Side-chain replacements in an antibody against a Sporosarcina MerR regulator

An isoleucine on a helix, with acidic side chains for neighbours, marks this site on a MerR family transcriptional regulator from Sporosarcina. The starting antibody Fv surrounded it with tyrosines and a leucine from its heavy chain. Every structure and change in binding described here was computed, not measured.

Target: MGKDKLRIGELADIAGVSKRTIDYYTNLNLLKPSRSDTGYRLFELSDVEQLDKISHLKGKGFSLEEINEKLAFPDTSEQVLEKALLVKSNLQELLVLLKRAERENSSIKESITHDTLPVIQALLQLLV

Starting antibody: VH: QVQLVQSGAEVKKPGASVKVSCKASGYDISSKLIHWVRQAPGQGLEWMGRIYAKYGYVKYAPRLQDRVTMTRDTSTSTVYMELSSLRSEDTAVYYCARPESVDEDDPGYFAYWGQGTTVTVSS VL: DVVMTQSPLSLPVTLGQPASISCKSSQSLQDVFGENLLNWFQQRPGQSPRRLIYKASNRDSGVPDRFSGSGSGTDFTLKISRVEAEDVGVYYCMQYNFIPPTFGQGTRLEIK

Predicted complex (target, then binder):
Amino acid sequence: MGKDKLRIGELADIAGVSKRTIDYYTNLNLLKPSRSDTGYRLFELSDVEQLDKISHLKGKGFSLEEINEKLAFPDTSEQVLEKALLVKSNLQELLVLLKRAERENSSIKESITHDTLPVIQALLQLLV
Amino acid sequence: QVQLVQSGAEVKKPGASVKVSCKASGYDISSKLIHWVRQAPGQGLEWMGRIYAKYGYVKYAPRLQDRVTMTRDTSTSTVYMELSSLRSEDTAVYYCARPESVDEDDPGYFAYWGQGTTVTVSS
Amino acid sequence: DVVMTQSPLSLPVTLGQPASISCKSSQSLQDVFGENLLNWFQQRPGQSPRRLIYKASNRDSGVPDRFSGSGSGTDFTLKISRVEAEDVGVYYCMQYNFIPPTFGQGTRLEIK
């Protein structure tokens, strides 16, 4: 649950890239870690997605400078499609968890209905 | 002393599912990625995806993402690969594999391999 | 995906003679540090793959010095200076500069 933060070694392992590459991208501001109380860098699971995007754009022949600019000002259509895929994945997982929670007499369903359902309904209105 | 031990061979019919296990020993399974790679008879190696057991974070090959599910059970030091809607072309040896970095300059693909699990899909 | 093309696909070799396997990629495998992110694997009959070479030219621990890797960018070579009977198997190159990692189709080395 409180596992939002990754040290560079964990990020490297999860993303399948070298620590040297992560350090280099951080120095170029392609990654923006926070700092722990003791001064070491803390990354997030979303940085794995960022590394995947960098790899994808490298595969299209963009330089790291071009990639930095492109990720700072992403094309709206690409951004929408990427977000839609993440939403699909998260909704599929949520369906499984809600069915489990219902079987276990969990009250989590009311919290989700209050906070999340209006957003889902708004999305459906935009897509229909 | 790192070992990856996979479950035994499976014979399946088209349309079924298969779940292959990979049990790790000699290290903390939650600290490293496990990848899955398959090899059809007389063919080369195909990367299927990976799982980071600590968080259950997965990434699948795009060609397989609608049919593959990877899970873990850290209490038994085991990861699983499940492939659904099996077809005859899914007949292959399935390997789990683990990277090990030698230095900061290399992610270490793939220092350790399981023994392989033969899955045969036939009518 | 990055396409990896090996040649030859079949390589009969006389014991004690050299062998050379080519691997070409559809995109440069050189990273920003100048390292070539290509590995070589050996798969002996009935066995799992074994890593031989990492970063194009570095021998893995326990790999005999008769194995050497070279090349840069898109063109890579695995050489065996003197083929031994235990070298029989299939050899694969693999790129990891891009996700997903991709393999060559393999080169089967046989003793003639």

Antibody residues carry H: for the heavy chain or L: for the light chain and are numbered sequentially along each, not by an antibody scheme. Target residues, such as that isoleucine, I14, have no prefix.

Step 1. The starting design received H:Y52D/H:Y57W/L:F33L/L:F98L. Both tyrosines had rested on I14, with H:Y57 also reaching V48; L:F33 had covered R20, T21 and Y24, and L:F98 had met K58 and G59. Predicted affinity decreased sharply, and the set was dropped. No reliable pose emerged. Changing aromatic contacts on both chains may have disrupted too much packing, but no single replacement could be blamed.

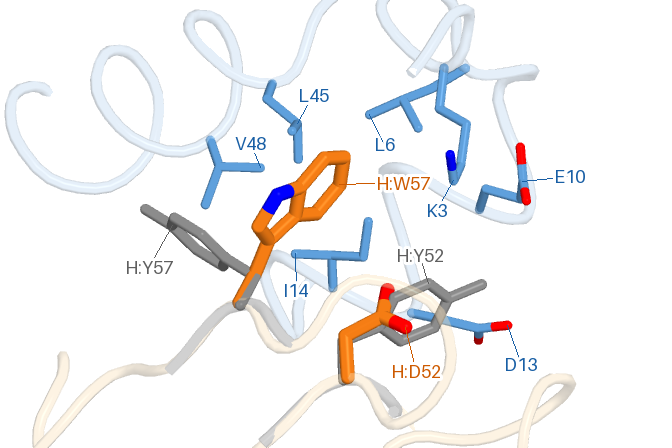
H:Y57W and H:Y52D laid onto the earlier pose near E10, D13, I14 and V48, with old side chains gray, new ones orange and target residues blue. Only one of the repeated predictions is pictured each time, with dashes for its possible hydrogen bonds; the text follows the consensus of the predictions, so the two can differ.

Step 2. H:L33N/H:E104D/H:Y109S/H:F110K was also made on the starting design. H:L33 had lain against D13 and I14, H:E104 had made backbone hydrogen bonds with K19 and R20, and H:Y109 had bonded to the G16 backbone; H:F110 had no lasting contact. Predicted affinity was about unchanged, and the set was not kept. In a shifted pose, H:N33 bonded to the backbone of D13 and I14, while the other new residues stayed off the target. CDR-H3 gained packing along G16 to S18 but lost the salt bridge from H:D105 to R20, so gains and losses may have cancelled.

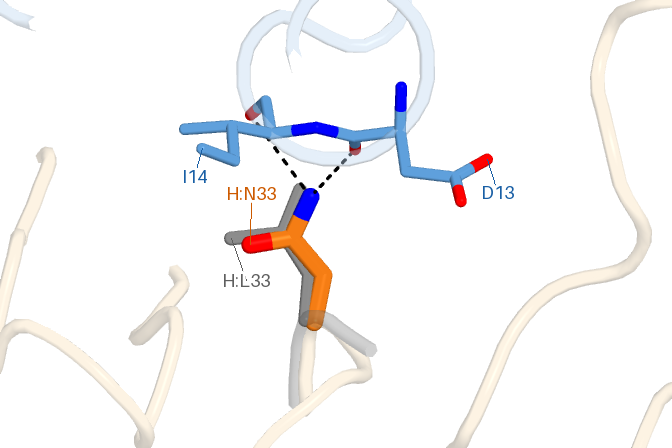
H:L33N beside D13 and I14, with the old antibody laid onto the new pose.

Step 3. H:L33N was tried alone, replacing the CDR-H1 leucine that touched D13 and I14. Predicted affinity increased, making this the best design so far. The asparagine still leaned on I14 and added hydrogen bonds to the backbone of both residues. Backbone carbonyls near the end of a helix often lack partners, and an amide can satisfy them where leucine cannot, which probably explained the gain.

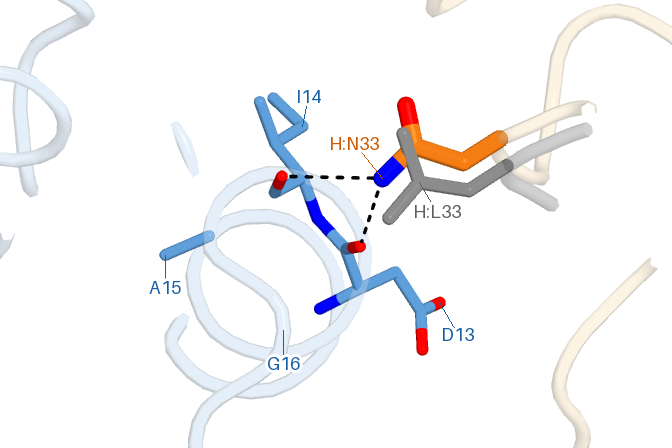
H:L33N with target residues D13, I14, A15 and G16.

Step 4. With H:N33 in place, H:P107E replaced a CDR-H3 proline that lay along G16, V17 and S18. The result was a decrease in predicted affinity, so the proline stayed. The glutamate kept those contacts and reached A12, but sat close to D13, and H:Y109 lost its bond to the G16 backbone. In this pose, repulsion between the acids and the lost bond probably outweighed the extra packing.

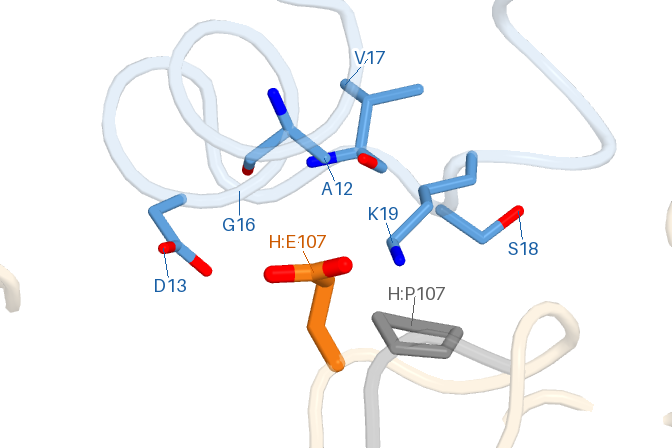
H:P107E with A12, D13 and the stretch from G16 to K19.

Step 5. Next came H:R50N/H:Y55D/L:F33Y/L:N97L. H:Y55 in CDR-H2 had nestled against L6, I14 and L45 while hydrogen bonding to E10, and L:F33 had covered R20, T21 and Y24. H:R50 had only grazed I14 and V48, as L:N97 had K58. Predicted affinity fell steeply, and nothing was carried forward. The complex could not be modelled with confidence. One plausible cause was H:Y55D, which put a short acid where a ring had met hydrophobic residues beside E10, though it was not tested alone.

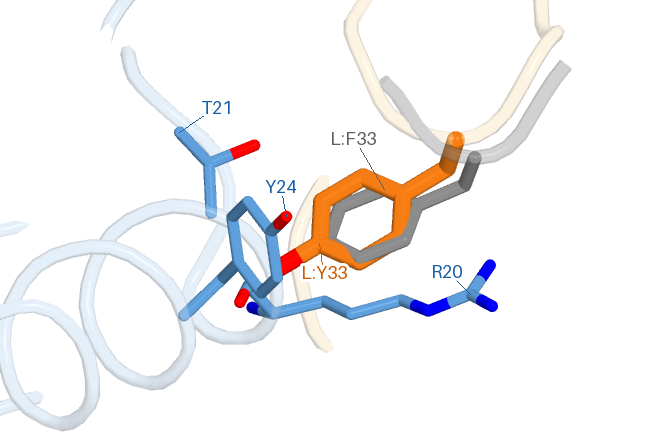
L:F33Y laid onto the earlier pose beside R20, T21 and Y24.

Step 6. H:E100G removed a CDR-H3 side chain that had no regular contact with the target. Predicted affinity held level, and the best design so far stood. The glycine made no contact either. Elsewhere, H:Y55 gained packing against E10, while H:E104 lost its backbone bonds to K19 and R20. Glycine may have loosened the loop, exchanging contacts without net benefit.

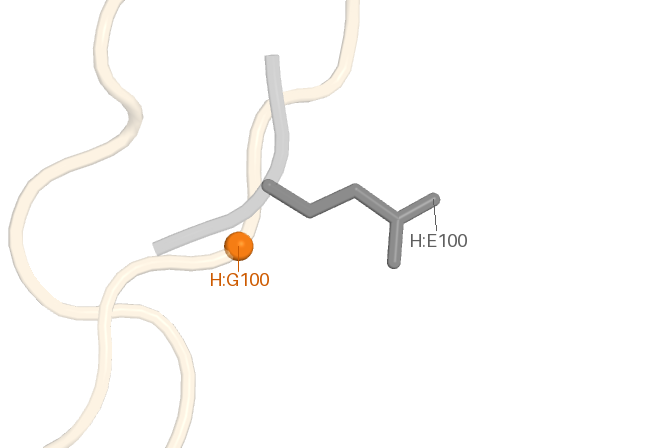
H:E100G, with no target residue near enough to be drawn.

Step 7. H:Y52H changed a CDR-H2 tyrosine that, in the best design so far, touched E10 and I14 and hydrogen bonded to E10. This decreased predicted affinity, and the tyrosine was retained. Histidine still met I14 but no longer engaged E10, and a bond from H:Y57 to E49 also disappeared. The smaller ring probably lacked the reach to serve both the hydrophobic residue and its acidic neighbour.

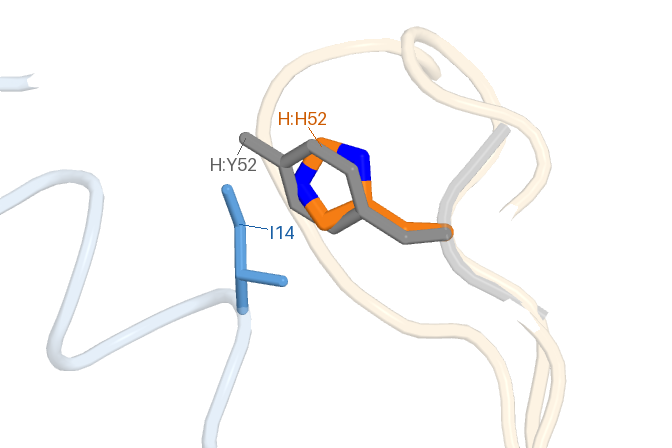
H:Y52H beside I14, with the old antibody laid onto the new pose.

Step 8. The light chain received L:Q27L/L:V32I/L:F33M/L:I99K. In CDR-L1, L:Q27 had bonded to the G59 backbone, L:V32 had touched Y24, and L:F33 had covered R20, T21 and Y24; in CDR-L3, L:I99 had met S55 through packing and a backbone bond. Predicted affinity scarcely moved, and the set was left behind. L:K99 formed a salt bridge with D52 and bonded to the A15 backbone, while L:I32 added T21 and Y25. However, L:L27 lost the G59 bond, L:M33 missed T21, and CDR-H3 lost contacts at G16 and S18, which may have offset the additions.

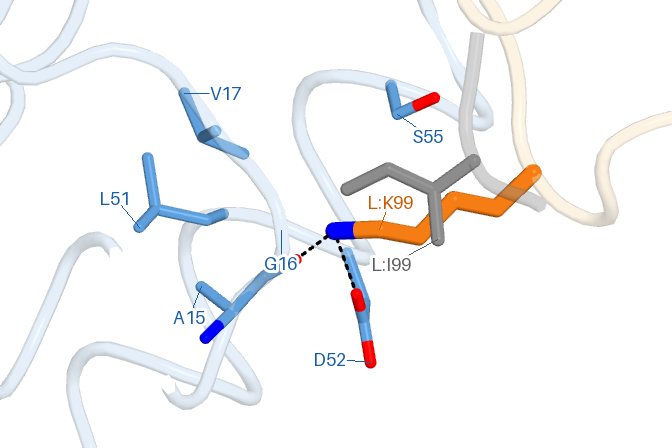
L:I99K with target residues including A15, D52 and S55.

Step 9. H:S31T added a methyl group to a CDR-H1 serine that just brushed D13. There was no clear change in predicted affinity, so the serine remained. Threonine touched D13 just as lightly, and H:P107 slipped off S18. The position seemed too peripheral for so small a change to matter.

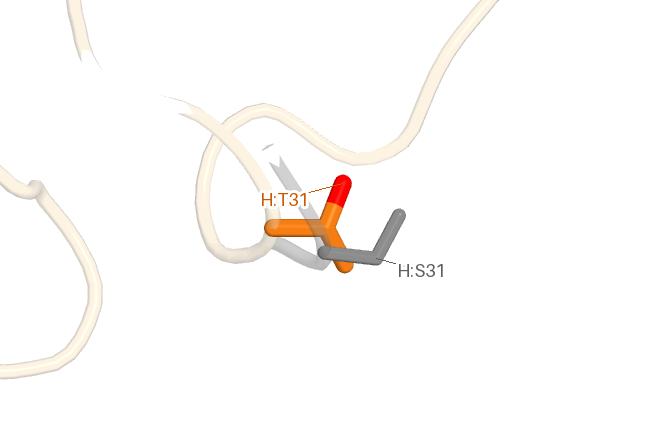
H:S31T, with no target residue within drawing distance.

Step 10. H:K32Q/H:P107E/H:Y109N/L:N97Q followed. H:K32 had formed a salt bridge with D13, H:P107 had lain along G16 to S18, H:Y109 had bonded to the G16 backbone, and L:N97 had skimmed K58. A large decrease in predicted affinity ruled the set out. With no dependable pose, the cause remained uncertain, but removing a positive charge near D13 while adding a negative one may have been costly.

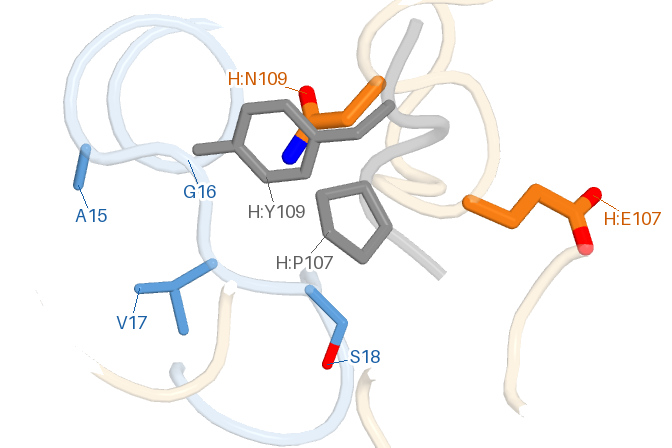
H:P107E and H:Y109N laid onto the earlier pose beside A15, G16, V17 and S18.

Step 11. Of the residues changed by H:S30N/H:E100G/L:L29V/L:F33M, only L:F33 had consistently touched the target, at R20, T21 and Y24. Predicted affinity increased, and all four replacements joined H:N33 in the best design so far. The flexible methionine covered the same residues as the ring. H:Y55 gained packing on E10, L:V32 reached Y25, and L:N97 made a backbone bond to S55, although contacts from H:Y57, H:E104 and H:P107 were lost. The loops may have settled differently, but the contacts did not reveal which replacement helped.

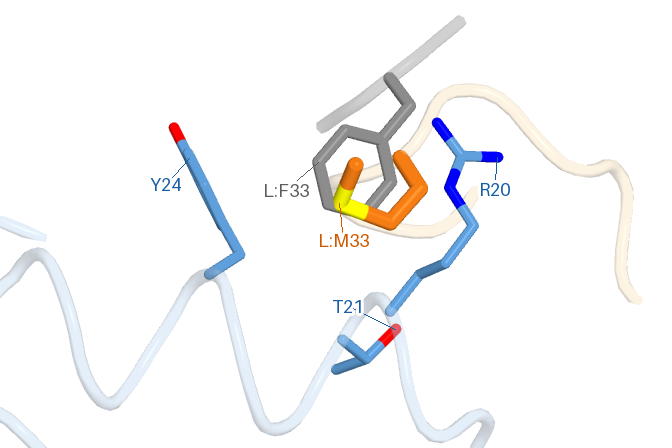
L:F33M with R20, T21 and Y24.

Step 12. That design received H:K32Q/H:Y52H/H:P107E/L:M33F. H:K32 had paired with D13, H:Y52 had rested on D13 and I14, H:P107 on V17, and L:M33 on R20, T21 and Y24. Predicted affinity decreased greatly, and the variant was discarded. Its pose was too uncertain to read. H:Y52H and H:P107E had each been unfavorable alone, and losing the charge opposite D13 may have compounded their effects.

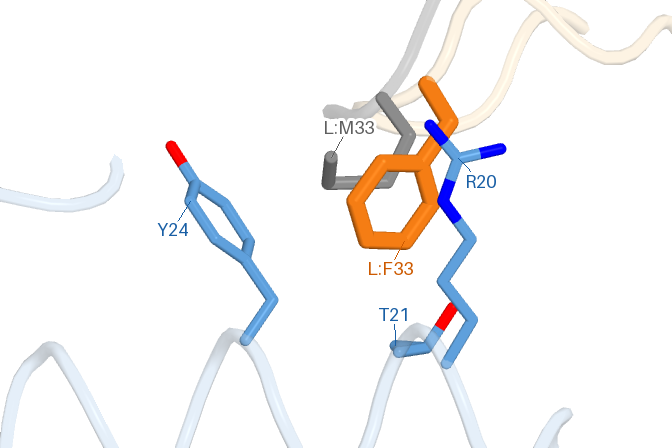
L:M33F with R20, T21 and Y24.

Step 13. H:Y57V/H:P107E/H:F110K/L:P101Y was made on the same design. H:Y57 had lain against I14 and V48 and H:P107 against V17, while the other two had no stable target contact. Predicted affinity rose, and this became the best design so far. H:V57 kept the I14 contact, and the other new residues stayed off the target. H:R50 gained a bond to the A15 backbone, and H:K59 and H:D103 gained packing on D52 and S18, respectively, while L:N97 lost its S55 bond. Unlike in step 4, H:E107 did not crowd D13, which may be why it was tolerated. The gain could be credited only to the combination.

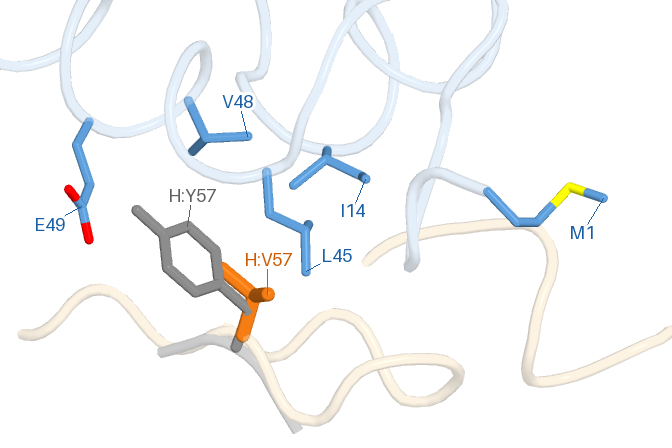
H:Y57V with target residues including I14, L45, V48 and E49.

Step 14. The next set was H:K32N/H:K59Y/H:V102E/L:V32L. H:K32 and H:K59 had formed salt bridges with D13 and D52, respectively; H:V102 had covered G16 to S18, and L:V32 had sat among T21, Y24, Y25 and K58. Predicted affinity decreased markedly, so none was kept. The pose shifted: H:N32 and H:E102 left the target, H:Y59 held D52 by a hydrogen bond and packing, and L:L32 kept only Y25 and K58. H:N33 also lost its I14 bond. New light-chain contacts, including a salt bridge from L:E35 to R20, apparently could not replace the lost charge pairs and packing.

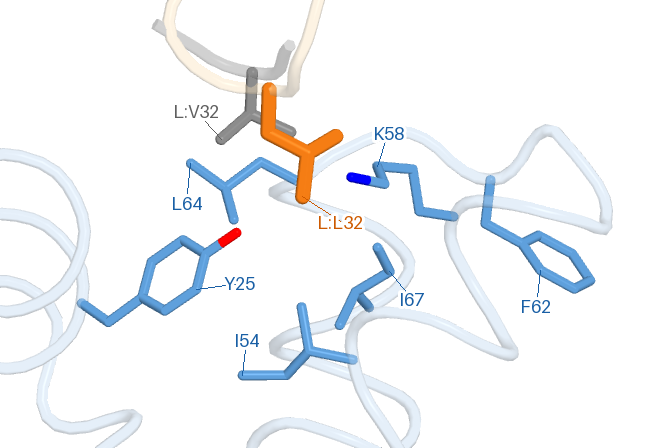
L:V32L near Y25, K58 and L64, with the old antibody laid onto the new pose.

Step 15. L:I99L altered a CDR-L3 residue that no longer had a persistent target contact. Predicted affinity stayed much the same, and the isoleucine was kept. The leucine only grazed D52, and H:E104 gained a salt bridge with R20 to no evident effect. Swapping similar side chains at so loose a contact probably mattered little.

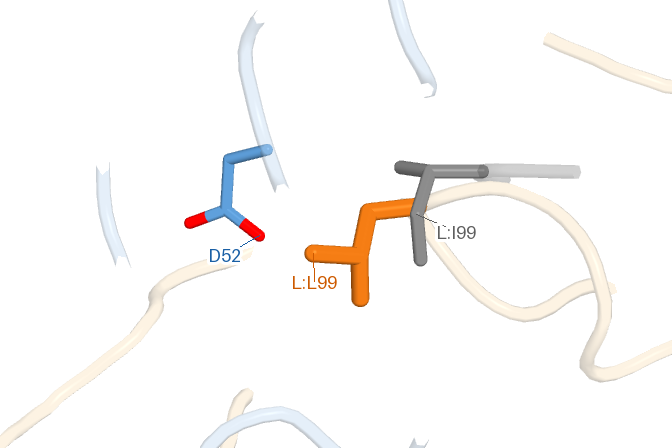
L:I99L beside D52.

The best design overall came from step 13, with predicted affinity far above that of the start and a confidently modelled interface. It carried H:S30N/H:L33N/H:Y57V/H:E100G/H:P107E/H:F110K/L:L29V/L:F33M/L:P101Y.

Final antibody: VH: QVQLVQSGAEVKKPGASVKVSCKASGYDINSKNIHWVRQAPGQGLEWMGRIYAKYGVVKYAPRLQDRVTMTRDTSTSTVYMELSSLRSEDTAVYYCARPGSVDEDDEGYKAYWGQGTTVTVSS VL: DVVMTQSPLSLPVTLGQPASISCKSSQSVQDVMGENLLNWFQQRPGQSPRRLIYKASNRDSGVPDRFSGSGSGTDFTLKISRVEAEDVGVYYCMQYNFIPYTFGQGTRLEIK

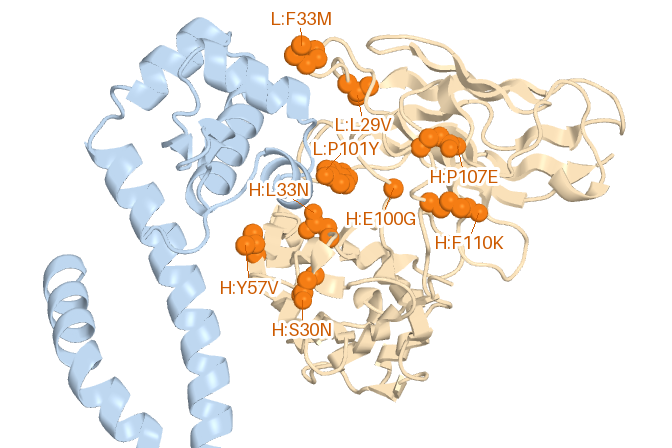
The whole final complex, with the target pale blue, the antibody pale orange and side chains that differ from the start as orange spheres.

Against this target, the predictions favored hydrophobic cover for I14 together with polar partners for its surroundings. Tyrosines at H:52 and H:55 supplied that cover, with H:Y55 also bonding to E10, while valine sufficed at H:57 in the final combination. Asparagine at H:33, bonding to the backbone of D13 and I14, was the only replacement to raise predicted affinity alone. Lysines at H:32, H:54 and H:59 matched D13, E10 and D52, H:R50 bonded to the A15 backbone, and the framework residue H:D66 paired with K88.

Farther along the site, the favored design placed H:V102 and H:D103 against G16 to K19, nonpolar L:V32 and L:M33 around T21 and Y24, and L:F98 over K58 and G59. The predictions argued against shortening H:Y52, pressing an acid close to D13, and combinations that removed the H:K32 charge or put aspartate in place of the tyrosines on I14.